# A minibinder against a CARDB domain-containing protein

The target was a CARDB domain-containing protein from Eubacteriales.

Target sequence: MFYVTTGILDNTAVGDGRPTFTLNIRITNNGLVNDTVQIIGFYINGDTKVQYVSEIITLVPEGALNRSYYANLDAFEFQFMTIHNSMEISVWGKSANNNLNPAHRVLPSELNRIPL

Starting binder sequence: GVIIMKKEVTVKGYTLELEETDEKISFKVTDENGEELASLEYPKSKDATEGRAGPSADDEKGLKTQEFILNNEDAREFYQEFLNIVNDIALANQ

A model of the two together, with the target as the first chain:
């Protein structure tokens, strides 16, 4: 079991809106066997993380996944749990106009491992 | 499947339905015109390959559903009941 996180990402409004409206999550299974990912999404309410996403998906070798989640929230965190260490995961913010927002880009190497 | 629990609330004309059977937990959102905006199912089986407890923003209906739930306290609290059951299933399957 492998467990990684974006950490908490700030999305507080700048001007008249929050920079990121949705998160686009891309995952590929670069391994030789089927792998299952659990996607766990949180928003921040005061001093507390509150979960709002839980999804399980199994990918075959070379399989690819595209998922989008609502992120028009002041702060959020996404965590990913996989059975094998062969999943490559990236996260991309998108504005309300559906344009990529590099401020909320999390590349695979930037995901921090959470000890199980 | 055998129905274990079924609940319904109406929030600002939207109908939110929560149903638990011996095989799965389901959450459905219907707008004020009777149009289904989301239908989420999370399986209880350890062998399940798919399950969703969060409306996707991949389309307009999913985005509308997530906005509605997160911006309306009563809807958010009812949705949290669904997520609590999903989390219990996930823990039991570890």
């Amino acid at each position: 079991m492998f467990y990684v996180t974006t950490g908490i990402l700030d999305n507080t409004a700048v001007g008249d809106g929050r920079p990121t409206f949705t998160l686009n999550i891309r995952i590929t299974n670069n391994g030789l066997v089927n792998d299952t990912v659990q996607i766990i999404g949180f928003y921040i309410n005061g001093d507390t993380k509150v979960q709002y996403v839980s999804e399980i998906i199994t990918l075959v070798p070379e399989g690819a996944l595209n998922r989008s989640y609502y992120a028009n929230l002041d702060a959020f965190e996404f965590q990913f749990m996989t059975i094998h260490n062969s999943m490559e995961i990236s996260v991309w913010g998108k504005s309300a106009n559906n344009n990529l927002n590099p401020a909320h880009r999390v590349l695979p190497s930037e995901l921090n491992r959470i000890p199980l | 499947g055998v129905i274990i629990m079924k609940k319904e609330v109406t929030v600002k004309g939207y109908t939110l339905e929560l149903e638990e059977t011996d095989e799965k937990i389901s959450f459905k959102v219907t707008d004020e015109n009777g149009e289904e905006l989301a239908s989420l199912e999370y399986p209880k089986s350890k062998d399940a390959t798919e399950g969703r407890a969060g409306p996707s923003a991949d389309d307009e209906k999913g985005l509308k559903t997530q906005e509605f739930i997160l911006n309306n306290e009563d809807a958010r609290e009812f949705y949290q009941e669904f997520l609590n059951i999903v989390n219990d299933i996930a823990l039991a399957n570890q």

All structures and binding outcomes described here were computed, and none was measured in an experiment.

## The binder's strands and their neighbours

The first mutant combined E50Q and E67K. Binder Glu50 had grazed target Ile56, and binder Glu67 had rested against target Tyr70. Predicted binding was weaker than for the starting design, which remained the baseline. Both contacts survived, so they did not explain the loss, though the shift toward positive charge may have mattered.

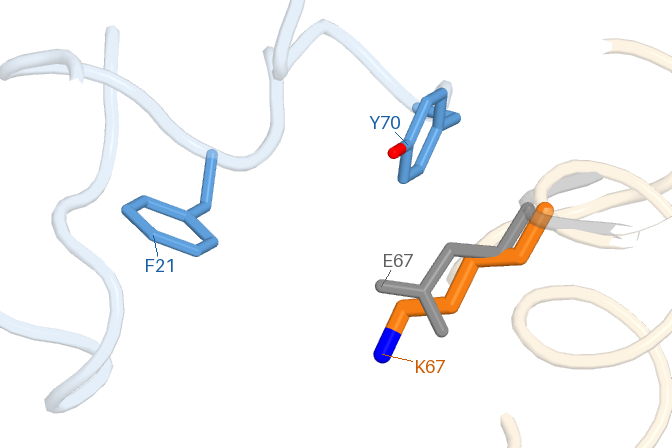
E67K beside target Phe21 and Tyr70, with the old side chain gray, the new one orange and target residues blue. Dashes in these pictures mark polar contacts in a single prediction; some don't hold up in repeat predictions, and the text doesn't count them.

Next came Y42F and D58P. Binder Tyr42 had leaned on target Ile56, while binder Asp58 had hydrogen-bonded to the backbone and side chain of target Ser68. This mutant came out behind in the prediction. Phe42 still met Ile56, but Pro58 lost the hydrogen bonds, and binder Thr49 and Ala57 lost packing. Proline's rigid backbone may have distorted the loop.

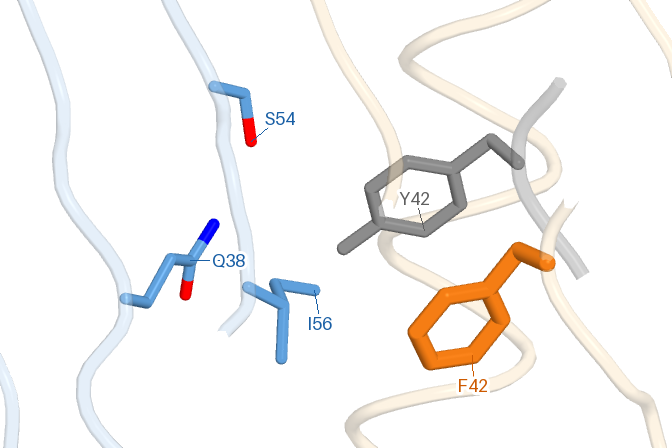
Y42F with target Gln38, Ser54 and Ile56.

G51L was paired with E67K. Binder Gly51 had bonded backbone to backbone with target Ile56, and Glu67 had lain against target Tyr70. Predicted binding was far weaker, and the binder could not be placed reliably. Since E67K had also appeared in a milder loss, suspicion fell on leucine crowding the paired strands.

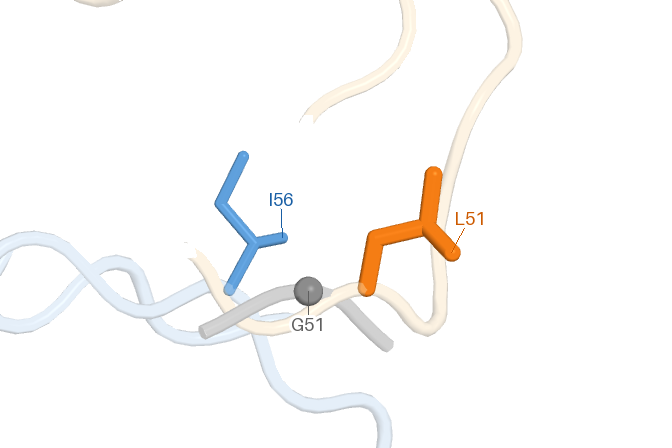
G51L next to target Ile56.

A53N and Q66L altered binder Ala53, which had paired its backbone with target Ser54, and Gln66, which had hydrogen-bonded to the backbone of target Tyr70. The prediction put this mutant far behind, with no dependable binding geometry. Asparagine may have been too large, and leucine's side chain could not hydrogen-bond, but the effects were not separable.

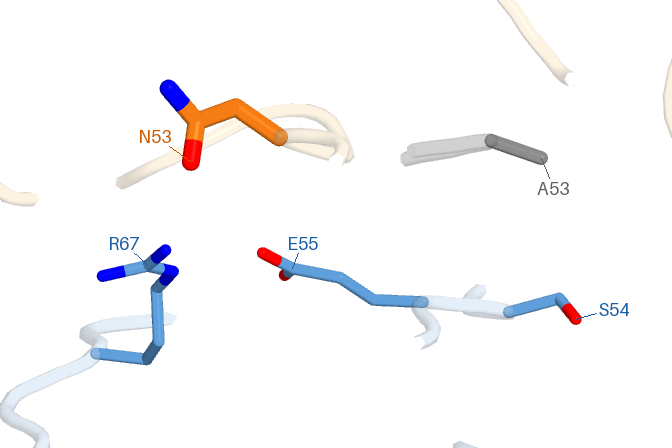
A53N, laid onto the earlier design's pose, near target Ser54, Glu55 and Arg67.

## The loop facing target Ser68

E50F and D58N changed the binder's light touch on target Ile56 and its polar link to target Ser68. Predicted binding was essentially unchanged, and neither was kept. Phe50 settled against target Ile57, while Asn58 hydrogen-bonded to the backbones of target Asn66 and Ser68. The similarly sized amide seemed a fair replacement for aspartate.

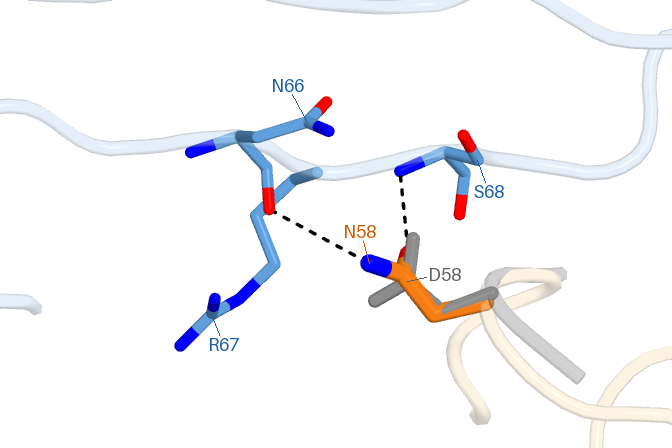
D58N with target Asn66, Arg67 and Ser68.

Binder Asp58, the partner of target Ser68, was replaced again in D58T, alongside Q80W at a glutamine that had brushed target Val50 and Gln51. The mutant came out far behind in the prediction. Thr58 scarcely reached Ser68, and Trp80 lay on Val50. A branched residue may have suited the loop poorly, or tryptophan's bulk may have been costly.

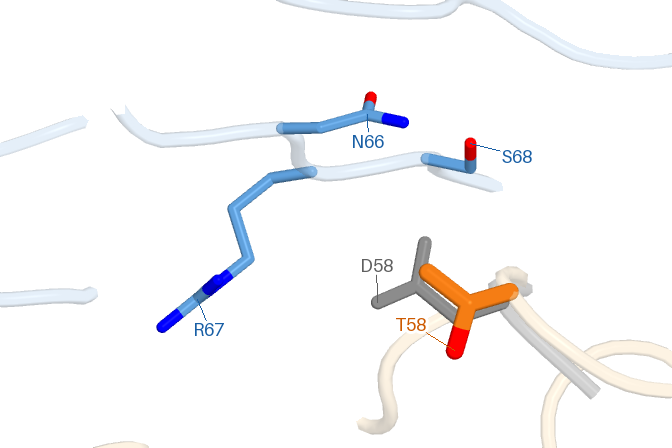
D58T facing target Asn66, Arg67 and Ser68.

S56R and A57S sat side by side in the binder's loop. Ser56 had skimmed target Ser68, while Ala57 had paired backbones with it and nestled against both it and target Tyr69. Predicted binding weakened. Arg56 took over the salt bridge to target Glu55 from binder Arg52, but also lay against the positive target Arg67. Ser57 lost its packing on Ser68, and binder Asp58 its bond to that backbone. The loop apparently loosened for no net gain in charge pairing.

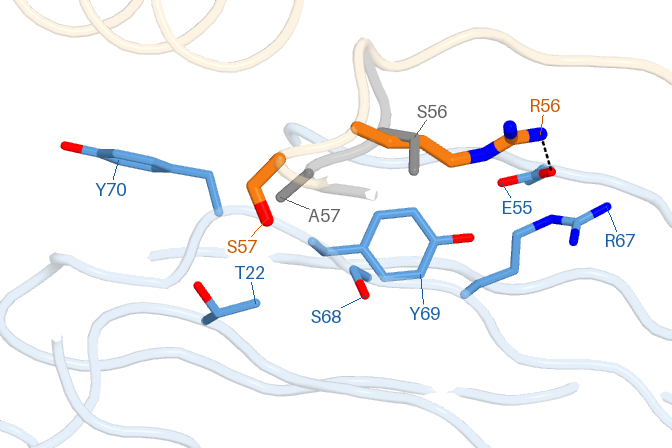
A57S and S56R among target Glu55, Arg67, Ser68 and Tyr69.

## Around target Ser54, Glu55 and Ile56

A48G and R52L followed. Binder Ala48 had only grazed target Ile56, whereas Arg52 had formed a salt bridge with target Glu55, close to target Arg67. In the prediction, the pair fell behind. Gly48 made no lasting contact, Leu52 hardly met the target, and binder Thr49 let go of target Thr58. Lost charge pairing and a more flexible loop could both have frayed the strand pairing.

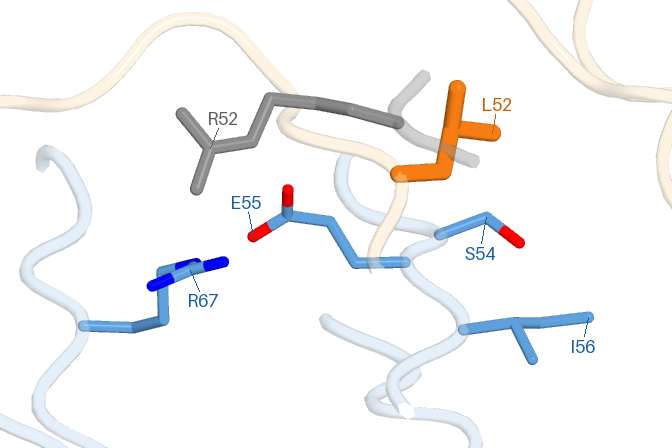
R52L near target Ser54, Glu55, Ile56 and Arg67.

Another mutant carried G51A, at the binder's backbone link to target Ile56, and L83P, at a leucine resting on target Tyr52. Its predicted binding was much weaker, and no trustworthy pose emerged. Proline probably disrupted the binder's second helix, so the cost of alanine alone stayed unknown.

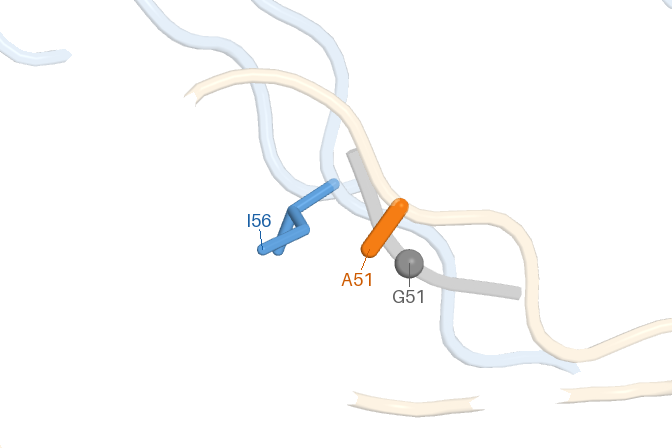
G51A, laid onto the earlier design's pose, beside target Ile56.

Y42V and R52H shortened the binder side chains that had met target Ile56 and Glu55, respectively. The prediction was level with the baseline, which stood. Val42 lost steady contact, but His52 hydrogen-bonded to Glu55 and reached target Ile57, so a gain at one site may have offset a loss at the other.

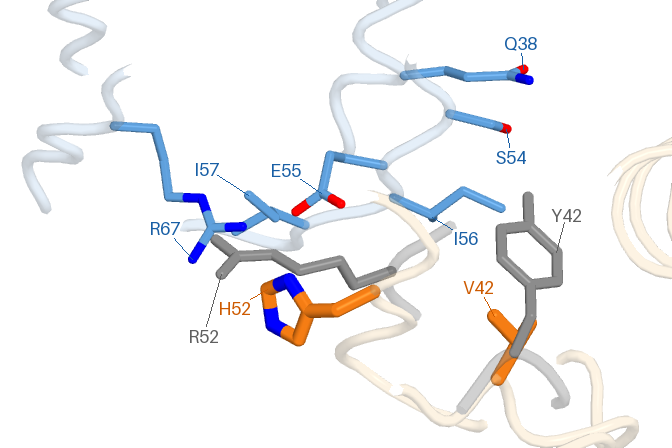
R52H and Y42V with target Glu55, Ile56 and Ile57.

E50V and G51V both lay opposite target Ile56, which binder Glu50 had brushed and Gly51 had bonded through its backbone. Predicted binding was weaker. Val51 kept that bond, and Val50 only skimmed target Ile56, Ile57 and Arg67. A side chain could thus fit at position 51, though glycine perhaps suited the local backbone better.

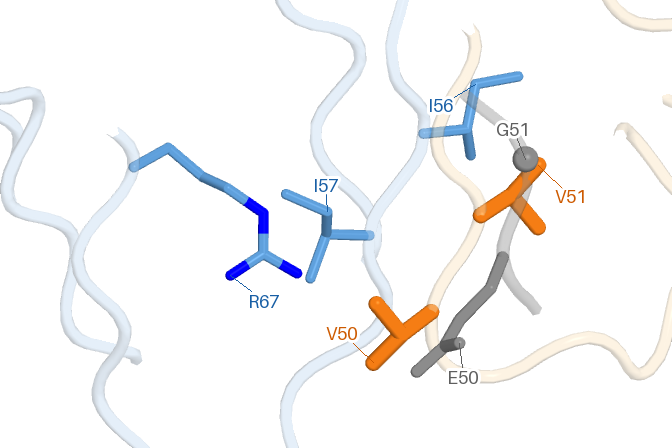
G51V and E50V opposite target Ile56, Ile57 and Arg67.

D58Y and V86R replaced the binder aspartate bonded to target Ser68 and a helical valine just touching target Ser54. This mutant landed far behind in the prediction. With no credible pose to inspect, crowding by either larger side chain was only a guess.

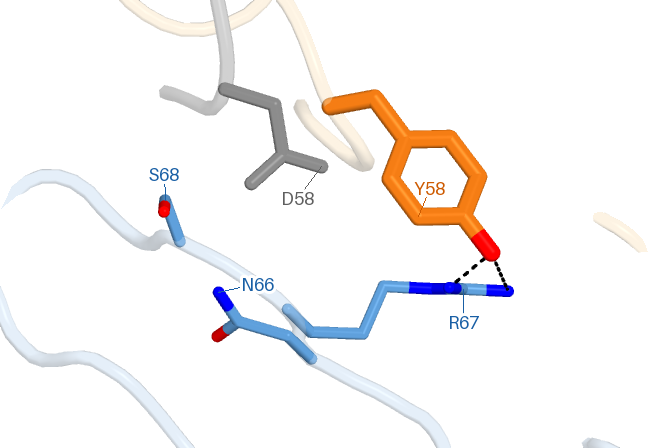
D58Y alongside target Asn66, Arg67 and Ser68.

## The target's aromatic patch and adjoining strand

E50I came with L63I. Binder Glu50 had lightly touched target Ile56, and Leu63 had sat on target Phe21 and Tyr70. Predicted binding was far stronger, and this mutant became the baseline. Ile63 kept both aromatic partners, while Ile50 merely brushed target Ile56 and Arg67. Binder Gln66 gained packing on target Tyr52 but lost its bond to Tyr70, and binder Asp58 lost its bonds to target Ser68. These contacts did not readily explain so large a gain, and neither substitution was tested alone.

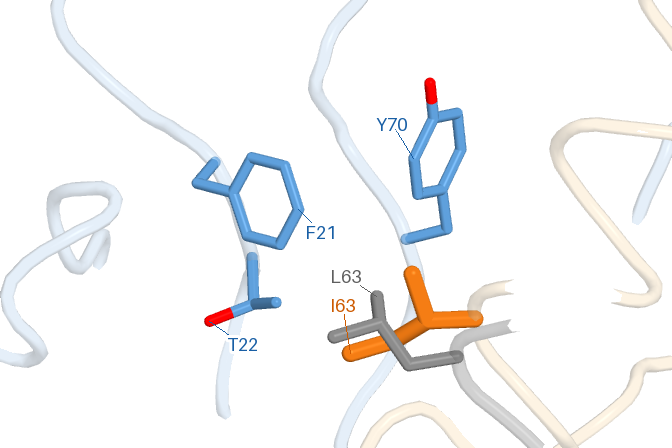
L63I against target Phe21, Thr22 and Tyr70.

Y42W and D88A were made on that baseline. Binder Tyr42 had rested on target Ile56, and Asp88 had no regular partner. The mutant came out ahead in the prediction, and both substitutions were carried forward. Trp42 spread across target Gln38, Ser54, Glu55 and Ile56, and binder Leu83 picked up target Gln51. The broader ring plausibly buried more surface, although Ala88, still away from the target, may have steadied its helix.

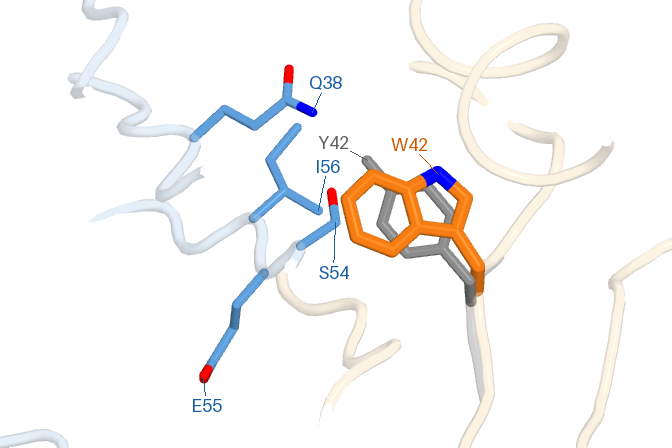
Y42W with target Gln38, Ser54, Glu55 and Ile56.

W42N and T49W then replaced that broadly packed tryptophan and the binder threonine whose backbone paired with target Thr58. Predicted binding hardly changed, so the baseline stayed. The pose shifted, however: Asn42 bonded to the backbone of target Ile56, and Trp49 lay on target Thr36 and Ile56. The binder lost its Gly51 backbone bond and Arg52 salt bridge, while its first helix gained contact with target Tyr52, Tyr69 and Leu73, perhaps in compensation.

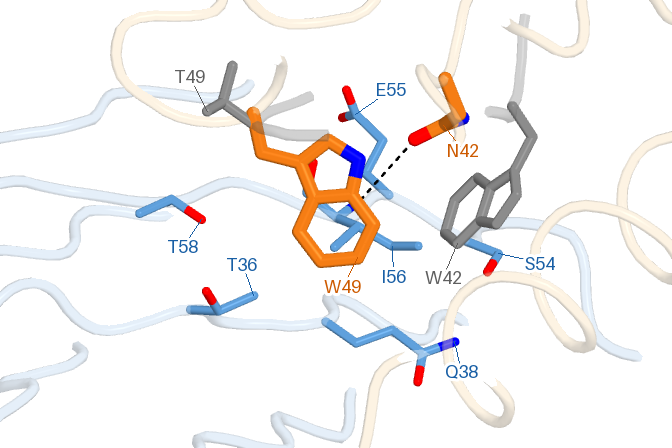
W42N and T49W near target Thr36, Ile56 and Thr58.

## Around target Tyr52, Tyr69 and Tyr70

G54A was combined with E77A. Binder Gly54 had grazed target Tyr52 and Ser54, and Glu77 had made no lasting contact. Predicted binding was stronger, making this the new baseline. Ala54 tucked against target Val53 and Tyr69, binder Gln66 bonded to the backbone of target Tyr52, and binder Leu70 met target Tyr52 and Leu73. The methyl likely filled a small hydrophobic gap, though Ala77 could have helped without touching the target.

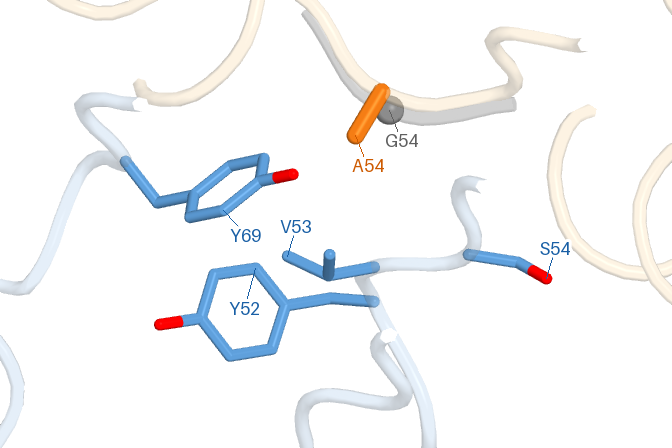
G54A among target Tyr52, Val53, Ser54 and Tyr69.

In the mutant with I50E and Q66M, binder Ile50 had skimmed the target around Ile56, while Gln66 had touched target Tyr52 and Tyr70 and bonded to the Tyr52 backbone. The prediction was about even, and neither substitution was adopted. Glu50 grazed Ile56, and Met66 kept both tyrosines without the hydrogen bond. Barring compensation, neither that bond nor isoleucine at 50 appeared essential.

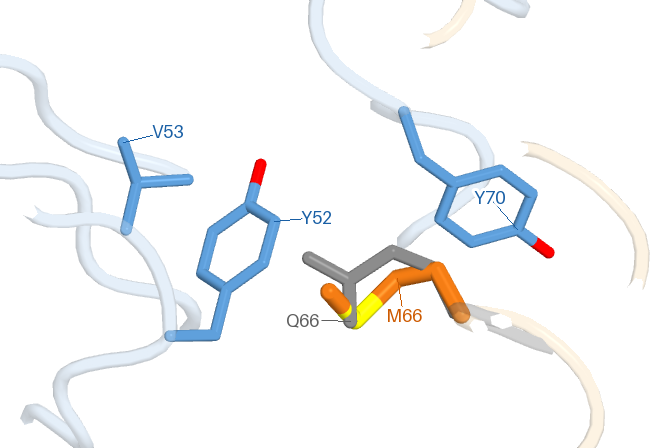
Q66M with target Tyr52, Val53 and Tyr70.

D58H and I63V changed binder Asp58, by then only brushing target Ser68, and Ile63, seated on target Phe21 and Tyr70. Predicted binding stayed much the same, and the baseline was retained. His58 bonded to the backbone of target Asn66 and leaned on Ser68. Val63 kept both aromatic contacts, suggesting that a smaller branched side chain could serve.

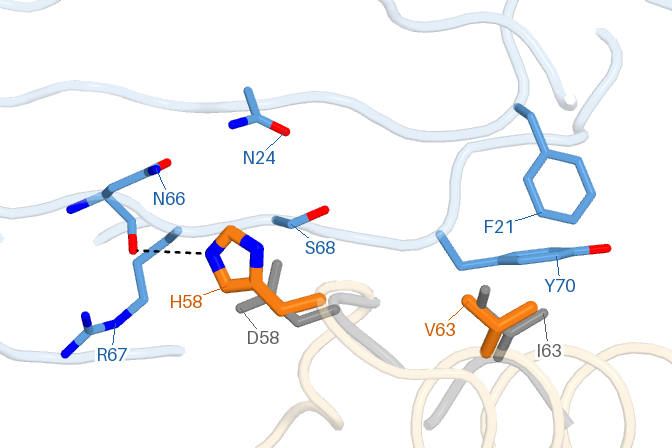
I63V and D58H near target Phe21, Asn66, Ser68 and Tyr70.

## The whole interface

The best design carried Y42W, E50I, G54A, L63I, E77A and D88A. It came out far ahead of the start in the prediction, with a confidently modelled interface.

Final binder sequence: GVIIMKKEVTVKGYTLELEETDEKISFKVTDENGEELASLEWPKSKDATIGRAAPSADDEKGIKTQEFILNNEDARAFYQEFLNIVNAIALANQ

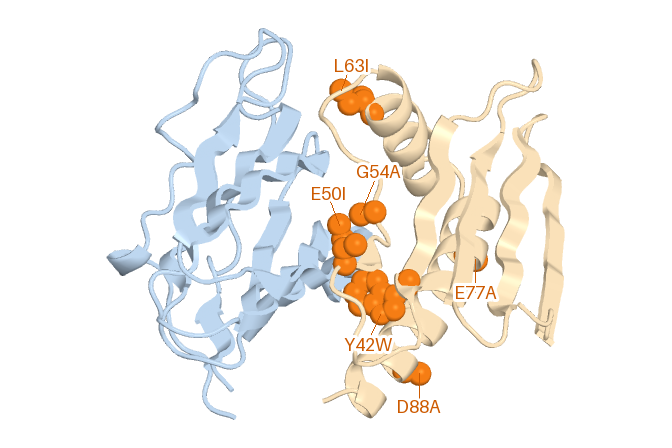
The final complex, with the target pale blue, the binder pale orange and side chains that differ from the start as orange spheres.

The predictions favored a binder whose Thr49, Gly51, Ala53 and Ala57 paired backbones with target Thr58, Ile56, Ser54 and Ser68, respectively, with small residues at 51, 53 and 57. Nearby, they favored tryptophan at binder position 42, alanine at 54 against target Val53 and Tyr69, and a polar partner for target Glu55 at 52, either arginine or histidine. Because substitutions came in pairs, each preference remained an inference.

On the helical side, the favored binder placed isoleucine or valine at 63 on target Phe21 and Tyr70, and glutamine or methionine at 66 against target Tyr52 and Tyr70. Binder Leu70, Tyr79 and Leu83 also surrounded Tyr52, and binder Asn87 hydrogen-bonded to target Gln51.

Binder position 58 accepted aspartate, asparagine or histidine, whereas mutants with proline, threonine or tyrosine there fell behind. The predictions also argued against enlarging binder Gly51 or Ala53, putting leucine at 52, arginine at 56 or lysine at 67, and introducing proline into the helix that covered target Tyr52.